# Shaping a minibinder against a ribosomal subunit interface protein

The starting design was a helical minibinder of 92 residues, lying with its third and fourth helices across the strands of a ribosomal subunit interface protein from Candidatus Moranbacteria. Nothing here was measured experimentally: structures and binding effects alike are computational predictions.

Target sequence: MQIRYLFNGEKVSQKTRDYLEKKIEKFNKFLEKILRIEVEIEKDKKNFFRVEIMIKIPGSIYRSEEISESIEGSLDMTLEKIQQQIRKEKGKTRIARKRGAQSIKKKIVIDPNARF

Starting design: SEKERVVAKAIELLEKIKREGSLEAAEEAVSFIEENLGVLSETEFGDELILQIFIVINQLREKATGENEERVERLLERLRNARRALFFLQNQ

Predicted complex (target, then binder):
């Protein structure tokens, strides 16, 4: 598994990096066989922080982003949205296995608000 | 090789933005990235090149005024889309 942190336009303190890594590590135990995680952090002109997370597993990509006044807040909200996507996907996968397992292997899960 | 030539050109365009500090150089670099995402996705450098180009264009955002503010924001959005596309292409 590969984890990549992208810090666009802003240097991130070690305390914030430790928070991110701790949250991602706990989240990693939630999913089986994560191939890649990307975490992008961007500060906009209004001193808000956008955090975007993309997670690749076999056959699926989960992606979400959130903007708030803190990196930690945006991270927490983004992870919660991805967790909700994963729970919904696991429910669909159990039902869809009776209809066609191949359609699930390539499914991309995109948050409508994340624009992709 | 094609991969080596694409990476070398992307580096040249990155350095051009740094040297000229111009939106025209930035637009050239972003267009090149978009046109070569497939090749870049097969290299070990695609993610880093997009990040480095984003950083230097973001420095232009801090100085941009008027119409140039919108131009820079659009360039940065194109790079975010390129990064997302690269992530999708890798390990397809």
């Amino acid at each position: 598994m590969q984890i990549r942190y992208l810090f666009n336009g802003e240097k991130v303190s070690q305390k914030t990096r430790d928070y991110l890594e701790k949250k991602i590590e706990k989240f990693n135990k939630f999913l089986e066989k994560i191939l890649r995680i990307e975490v992008e952090i961007e500060k906009d002109k209004k001193n808000f922080f956008r955090v975007e997370i993309m997670i690749k597993i076999p056959g699926s990509i989960y992606r979400s982003e959130e903007i708030s006044e803190s990196i930690e807040g945006s991270l927490d909200m983004t992870l919660e949205k991805i967790q909700q996507q994963i729970r919904k996907e696991k429910g669909k996968t159990r039902i869809a296995r009776k209809r066609g397992a191949q359609s699930i292997k390539k499914k991309i899960v995109i948050d409508p608000n994340a624009r992709f | 090789s094609e991969k080596e030539r694409v990476v070398a050109k992307a580096i040249e365009l990155l350095e051009k933005i740094k040297r000229e500090g111009s939106l025209e150089a930035a637009e050239e670099a972003v267009s090149f990235i978009e046109e070569n995402l497939g090749v870049l996705s097969e290299t070990e450098f695609g993610d880093e090149l997009i990040l480095q180009i984003f950083i230097v264009i973001n420095q232009l955002r801090e100085k941009a005024t008027g119409e140039n503010e919108e131009r820079v924001e659009r360039l940065l959005e194109r790079l975010r889309n390129a990064r997302r596309a690269l992530f999708f292409l890798q390990n397809q």

On helix 4, the binder's Arg80, Arg83 and Arg84 formed salt bridges with an acidic patch made of target Glu38, Glu40, Glu42, Glu52 and Glu65. Binder Phe87 and Phe88 rested on a more hydrophobic area around target Ile61. Helix 3 ran past target Arg4, Asn8 and Lys45.

Each design was made from, and compared with, the best one so far, called the reference.

## 1. p.Arg80Thr and p.Phe87Ile

This pair gave a far poorer predicted binder than the start. Binder Arg80 had paired with target Glu42, while Phe87 had nestled among target Arg36, Glu38, Met54, Ile55, Lys56 and Ile61. The variant could not be placed reliably, so the lost charge and the lost ring both remained possible causes.

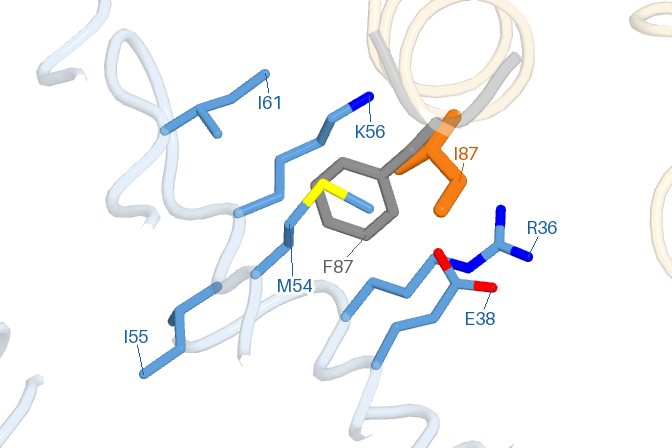
The p.Phe87Ile site with target Arg36, Met54, Lys56 and Ile61, showing the old side chain in gray, the new in orange and target residues in blue. Each close-up shows one of several predicted models, with close polar atoms joined by dashes; a bond that most other predictions lack is treated as absent in the text.

## 2. p.Phe45Glu and p.Asn91Asp

Together these changes were predicted to be advantageous. Binder Asn91 had only grazed target Lys56, whereas the negatively charged Asp91 formed a salt bridge with target Arg36. Binder Arg83 also gained packing against target Glu38. Position 45 had no lasting target contact before or after, making the new bridge the likelier explanation, though it was not tested alone. This design became the reference.

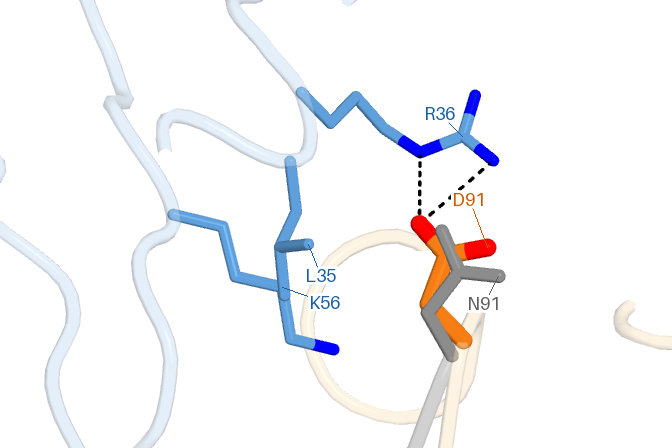
The p.Asn91Asp site beside target Leu35, Arg36 and Lys56.

## 3. p.Asp47Tyr, p.Gln52Trp and p.Arg61Tyr

With these aromatic residues, the design scored far below the reference. Binder Asp47 had held target Arg4 through a salt bridge and a backbone hydrogen bond, Arg61 had paired with target Glu42, and Gln52 had lacked a steady partner. No dependable binding arrangement emerged, perhaps because bulky rings suited this charged surface poorly.

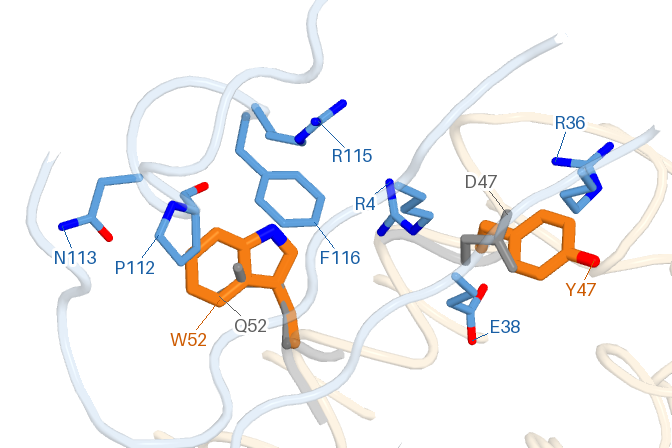
Changes p.Asp47Tyr and p.Gln52Trp, with target residues including Arg4, Arg36, Glu38 and Phe116.

## 4. p.Leu49Phe, p.Arg80Trp and p.Phe87Met

The combination was predicted to be very damaging, and its position on the target was uncertain. Binder Leu49 had made no regular contact. Tryptophan could not reproduce the salt bridge from Arg80 to target Glu42, and flexible methionine may have been a poor substitute for the flat ring of Phe87.

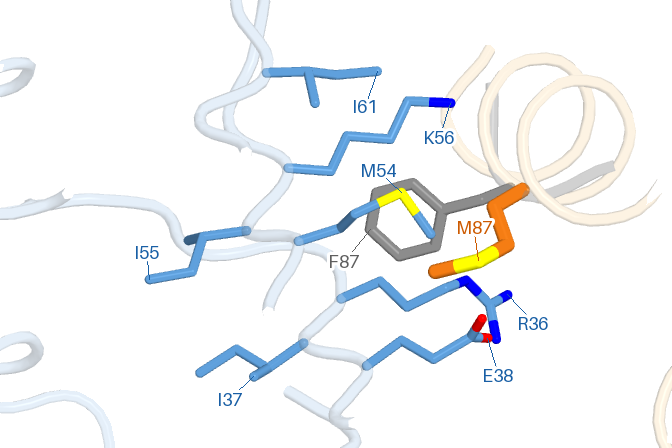
The p.Phe87Met site among target Arg36, Glu38, Met54 and Ile61.

## 5. p.Glu48Asp and p.Arg61Gln

These changes produced a much poorer predicted binder, with no trustworthy placement. Binder Glu48, which had brushed target Arg4, became shorter. Arg61, which had bridged to target Glu42 and leaned on Lys45, lost its charge. Either change might have unsettled helix 3.

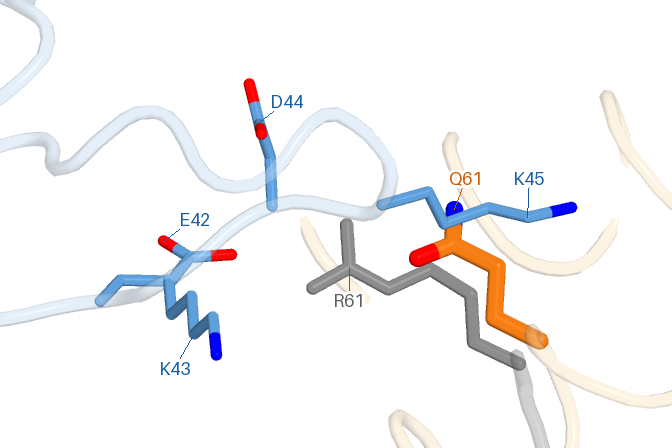
The p.Arg61Gln site near target Glu42, Lys43, Asp44 and Lys45.

## 6. p.Gln52Lys, p.Arg80Lys and p.Arg83Ala

This design scored far below the reference. Alanine removed the long, charged side chain with which binder Arg83 had touched target Leu6 and paired with Glu38. Lysine kept the charge at position 80 with less reach, and added one at position 52, away from any steady contact. A weaker hold on the acidic patch was plausible, but there was no reliable complex to inspect.

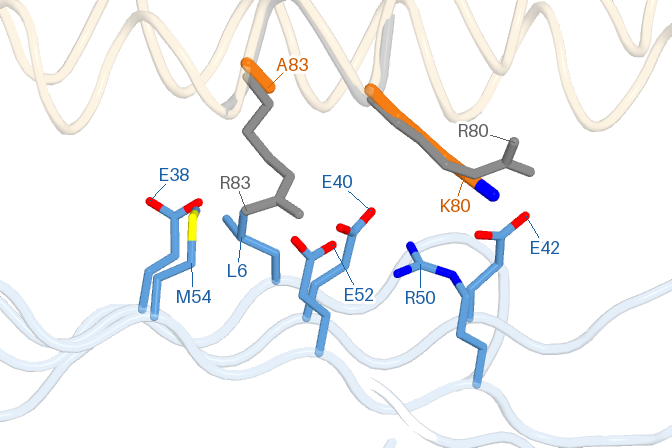
Changes p.Arg83Ala and p.Arg80Lys facing target Leu6, Glu38, Glu40 and Glu42.

## 7. p.Phe54Tyr, p.Glu62Gln and p.Phe87Leu

A far poorer predicted binder resulted, again without a settled placement. Binder Phe54 had rested on target Asn8, and Glu62 had no stable partner. Leucine kept position 87 hydrophobic but gave up the ring. Isoleucine, methionine and leucine had now all accompanied large losses there, suggesting a need for phenylalanine's shape, although each came with other changes.

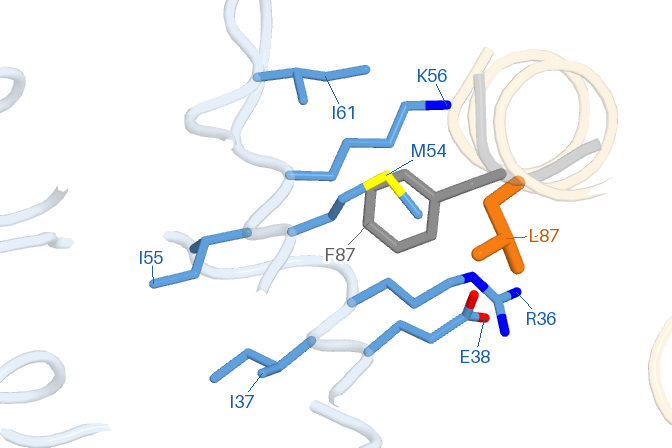
The p.Phe87Leu site with target Arg36, Met54, Lys56 and Ile61.

## 8. p.Asn58Gln, p.Arg83Leu and p.Asp91Trp

These changes were predicted to be severely damaging. Binder Asn58 had only skimmed target Asn8 and Gly9, but Arg83 and Asp91 had formed salt bridges with target Glu38 and Arg36, respectively. Hydrophobic replacements may have left those target charges unsatisfied, though the modelled arrangement was too uncertain to tell.

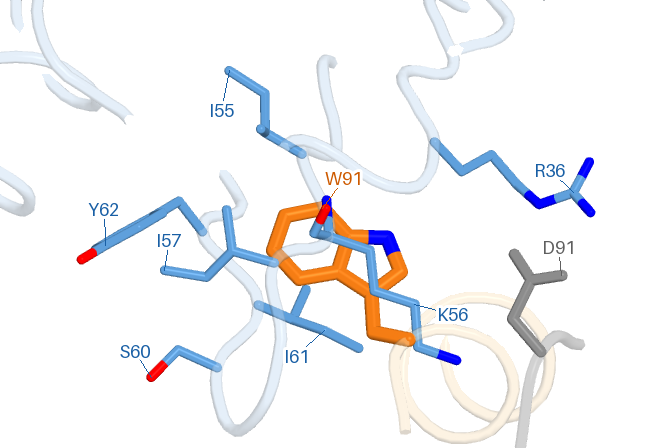
The p.Asp91Trp site near target Arg36, Lys56, Ile57 and Tyr62.

## 9. p.Leu51Asn, p.Ile57Val and p.Glu62Asp

This design scored far above the reference. Binder Leu51 had made only glancing contact with target Arg4, Leu6 and Asn8, whereas Asn51 settled against Leu6. Positions 57 and 62 had no steady target contact in either form.

Elsewhere, binder Ile55 came to rest on target Asn8 and Gly9, and Asn58 gained a hydrogen bond to target Asn8. Binder Phe54 lost its packing on that residue, and Arg61 lost its bridge to target Glu42. Helix 3 may have found a closer fit to the Asn8 loop, though no single change could be credited. All three were carried forward in the new reference.

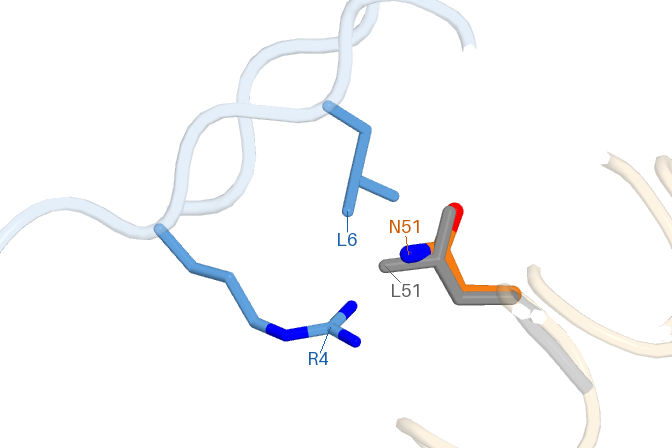
The p.Leu51Asn site beside target Arg4 and Leu6.

## 10. p.Ile55Glu and p.Asn81Gln

The pair made a much poorer predicted binder than the new reference. Binder Glu55 still lay against target Asn8 and hydrogen-bonded to the Gly9 backbone, but binder Asn58 lost its hold on Asn8. Position 81 traded a faint contact with target Phe116 for equally faint ones nearby. A charge at position 55 may have disturbed the fit to the loop.

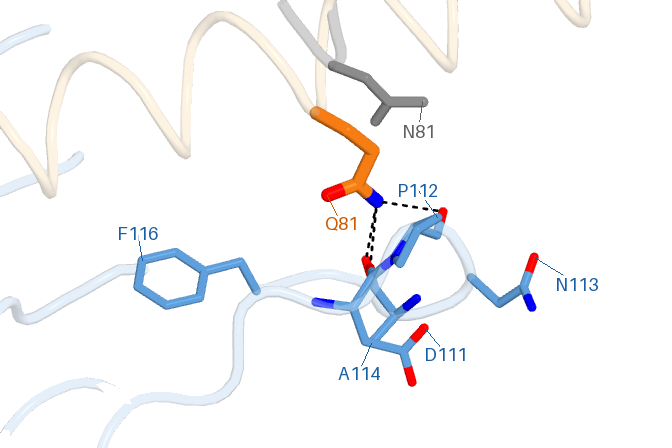
The p.Asn81Gln site with target Asp111, Asn113, Ala114 and Phe116.

## 11. p.Ser22Thr, p.Asp47Thr and p.Asn81Gln

This set scored below the reference. Binder Thr47 touched target Arg4 and Leu6 but lacked Asp47's backbone hydrogen bond to Arg4. The salt bridge from binder Glu48 to Arg4 also vanished, as did Asn58's contacts with target Asn8. With positions 22 and 81 making little or no contact, suspicion fell on position 47.

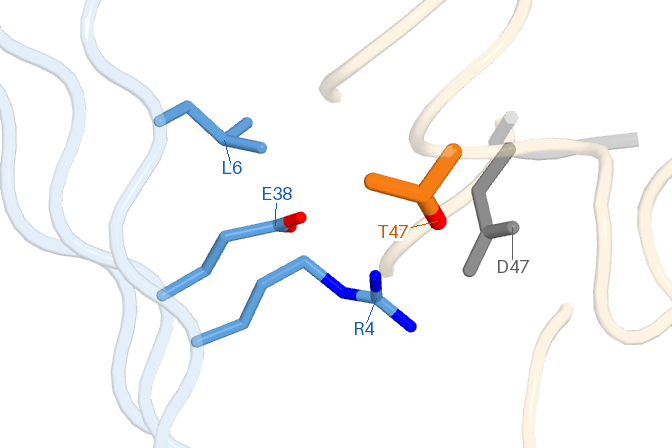
The p.Asp47Thr site beside target Arg4, Leu6 and Glu38.

## 12. p.Asn58Ser, p.Ala64Ser and p.Asn81Gln

These changes were predicted to be tolerated, scoring about level with the reference. Binder Ser58 gave up packing on target Asn8 but kept the hydrogen bond, suggesting that a smaller polar group could serve. Ser64 and Gln81 made no steady contact, and binder Glu69 gained a salt bridge to target Lys45. The changes were not retained.

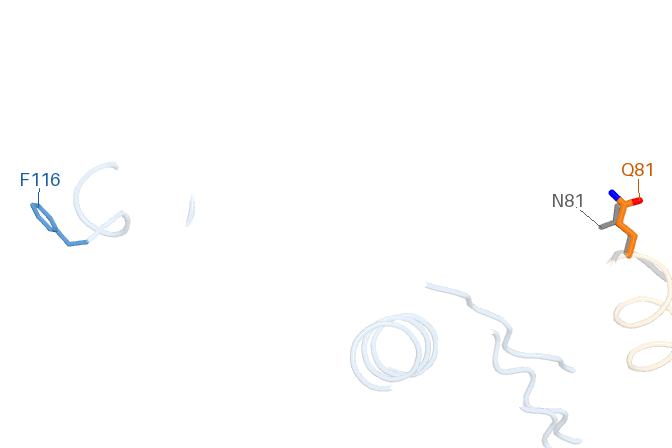
The p.Asn81Gln site and target Phe116.

## 13. p.Glu42Lys and p.Asp47Thr

The result was a poorer predicted binder, which shifted on the target. The binder's own position 42 had no lasting contact with either charge. Thr47 again lacked the backbone hydrogen bond to target Arg4. Binder Glu48 lost its bridge to Arg4, Ile55 its packing on target Gly9, and Asn58 its hydrogen bond to target Asn8, consistent with a loosening along helix 3.

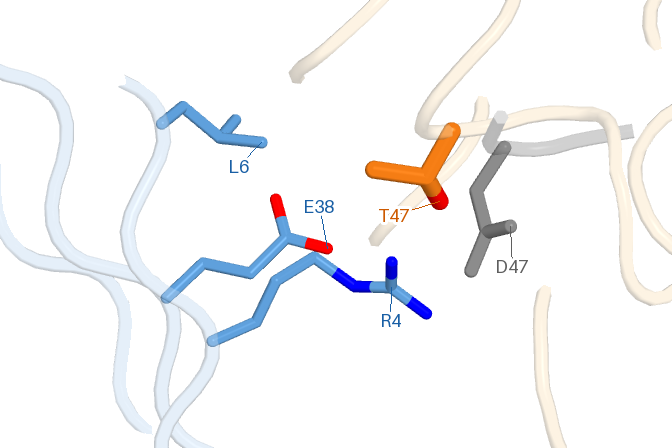
Target Arg4, Leu6 and Glu38 around the p.Asp47Thr change.

## 14. p.Asp47Thr and p.Ile55Glu

Combined, these were predicted to be highly damaging. Binder Thr47 kept only packing against target Arg4, and Glu55 merely grazed target Phe7 and Asn8. Binder Glu48 and Asn58 lost their links to target Arg4 and Asn8, respectively. Helix 3 seemed to have been weakened at both sites, and the return of Arg61's bridge to target Glu42 did not compensate.

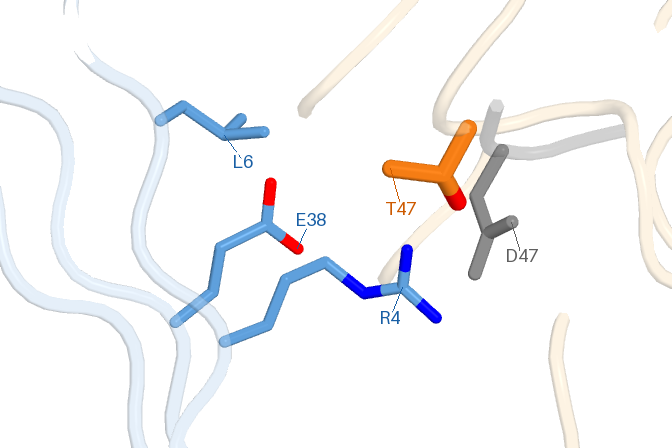
The p.Asp47Thr change with target Arg4, Leu6 and Glu38.

## 15. p.Phe54Ser, p.Ile55Glu and p.Asn58Ser

This design scored below the reference. Binder Ser58 preserved the hydrogen bond to target Asn8, but Ser54 and Glu55 hardly reached that residue. Lost packing on the loop probably outweighed the gains elsewhere, where binder Arg61 engaged target Glu42 and Lys43, and Arg80 leaned on target Arg50.

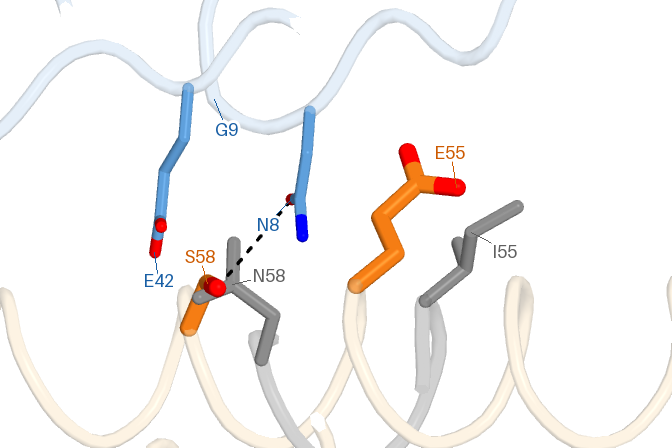
Changes p.Asn58Ser and p.Ile55Glu near target Asn8, Gly9 and Glu42.

## 16. p.Ser22Thr, p.Ser31Arg and p.Asp47Thr

These changes yielded a far poorer predicted binder. Positions 22 and 31 remained without steady partners, while Thr47 exchanged the backbone hydrogen bond to target Arg4 for packing on Leu6. Binder Asn58 let go of target Asn8 and Arg83 lost packing on target Glu38, although Phe87 gained a backbone hydrogen bond to target Arg36. The contacts did not clearly explain why the drop exceeded that of design 11.

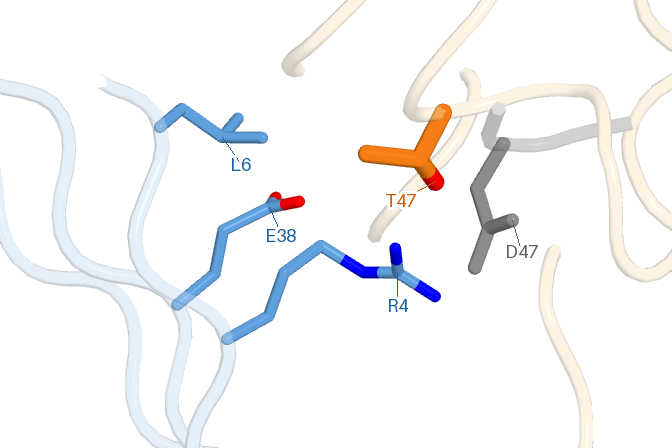
A view of p.Asp47Thr alongside target Arg4, Leu6 and Glu38.

## 17. p.Glu45Phe, p.Asn51Tyr and p.Arg83Lys

This design scored about the same as the reference. Binder Lys83 kept arginine's salt bridges to target Glu38 and Glu40, suggesting that a long, positive side chain sufficed. Tyr51 stayed on target Leu6 and added packing and a hydrogen bond at Asn8. Those gains were perhaps offset as binder Ile55 lost packing on target Gly9, and Asn58 on Asn8. The restored Phe45 made no steady contact, and the reference stayed unchanged.

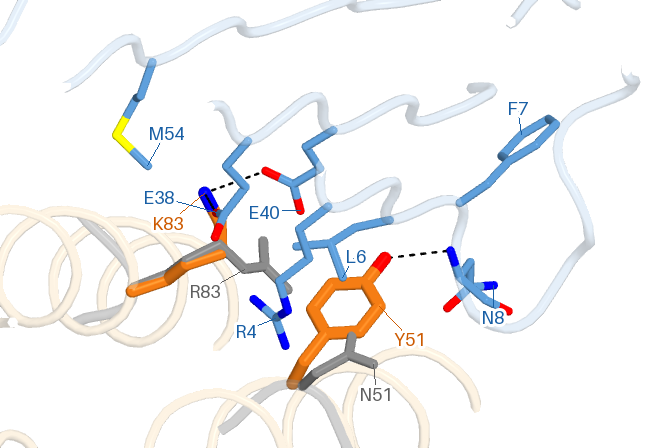
Changes p.Arg83Lys and p.Asn51Tyr with target Leu6, Asn8, Glu38 and Glu40.

## The final design

Design 9 was the best overall and a far better predicted binder than the start. It carried p.Phe45Glu and p.Asn91Asp from design 2, plus p.Leu51Asn, p.Ile57Val and p.Glu62Asp.

Final sequence: SEKERVVAKAIELLEKIKREGSLEAAEEAVSFIEENLGVLSETEEGDELINQIFIVVNQLRDKATGENEERVERLLERLRNARRALFFLQDQ

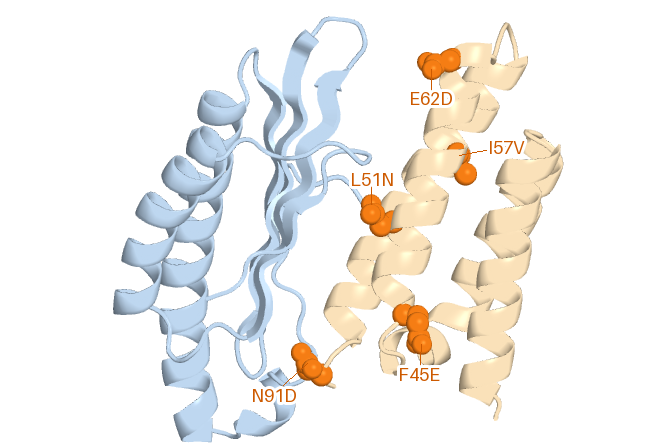
The final complex, with the target in pale blue, the binder in pale orange and side chains that differ from the start as orange spheres.

## What this target wants from a binder

Because changes always came in groups, preferences at single positions are inferences. On helix 4, the predictions favored long, positive side chains facing the target's glutamates: binder Arg80 at Glu42, Arg83 or lysine at Glu38 and Glu40, and Arg84 at Glu52 and Glu65. Next to these, they favored binder Phe87 over target Met54 and Ile61, with Phe88 alongside and an acidic residue at 91 for target Arg36. Arg84 and Phe88 were never varied, so their case rested on contacts alone.

On helix 3, the predictions favored binder Asp47 and Glu48 at target Arg4, and asparagine or tyrosine at 51 against target Leu6. The target's Asn8 and Gly9 loop was best matched by hydrophobic isoleucine at binder position 55 and a hydrogen-bonding asparagine or serine at 58.

The predictions disfavored designs that put threonine or tyrosine at binder position 47, placed glutamate at 55, removed the ring at 87, or stripped the charge from 80 or 83. They also argued against pursuing an extra salt bridge, such as binder Arg61 to target Glu42, at the expense of the fit around target Arg4 and Asn8.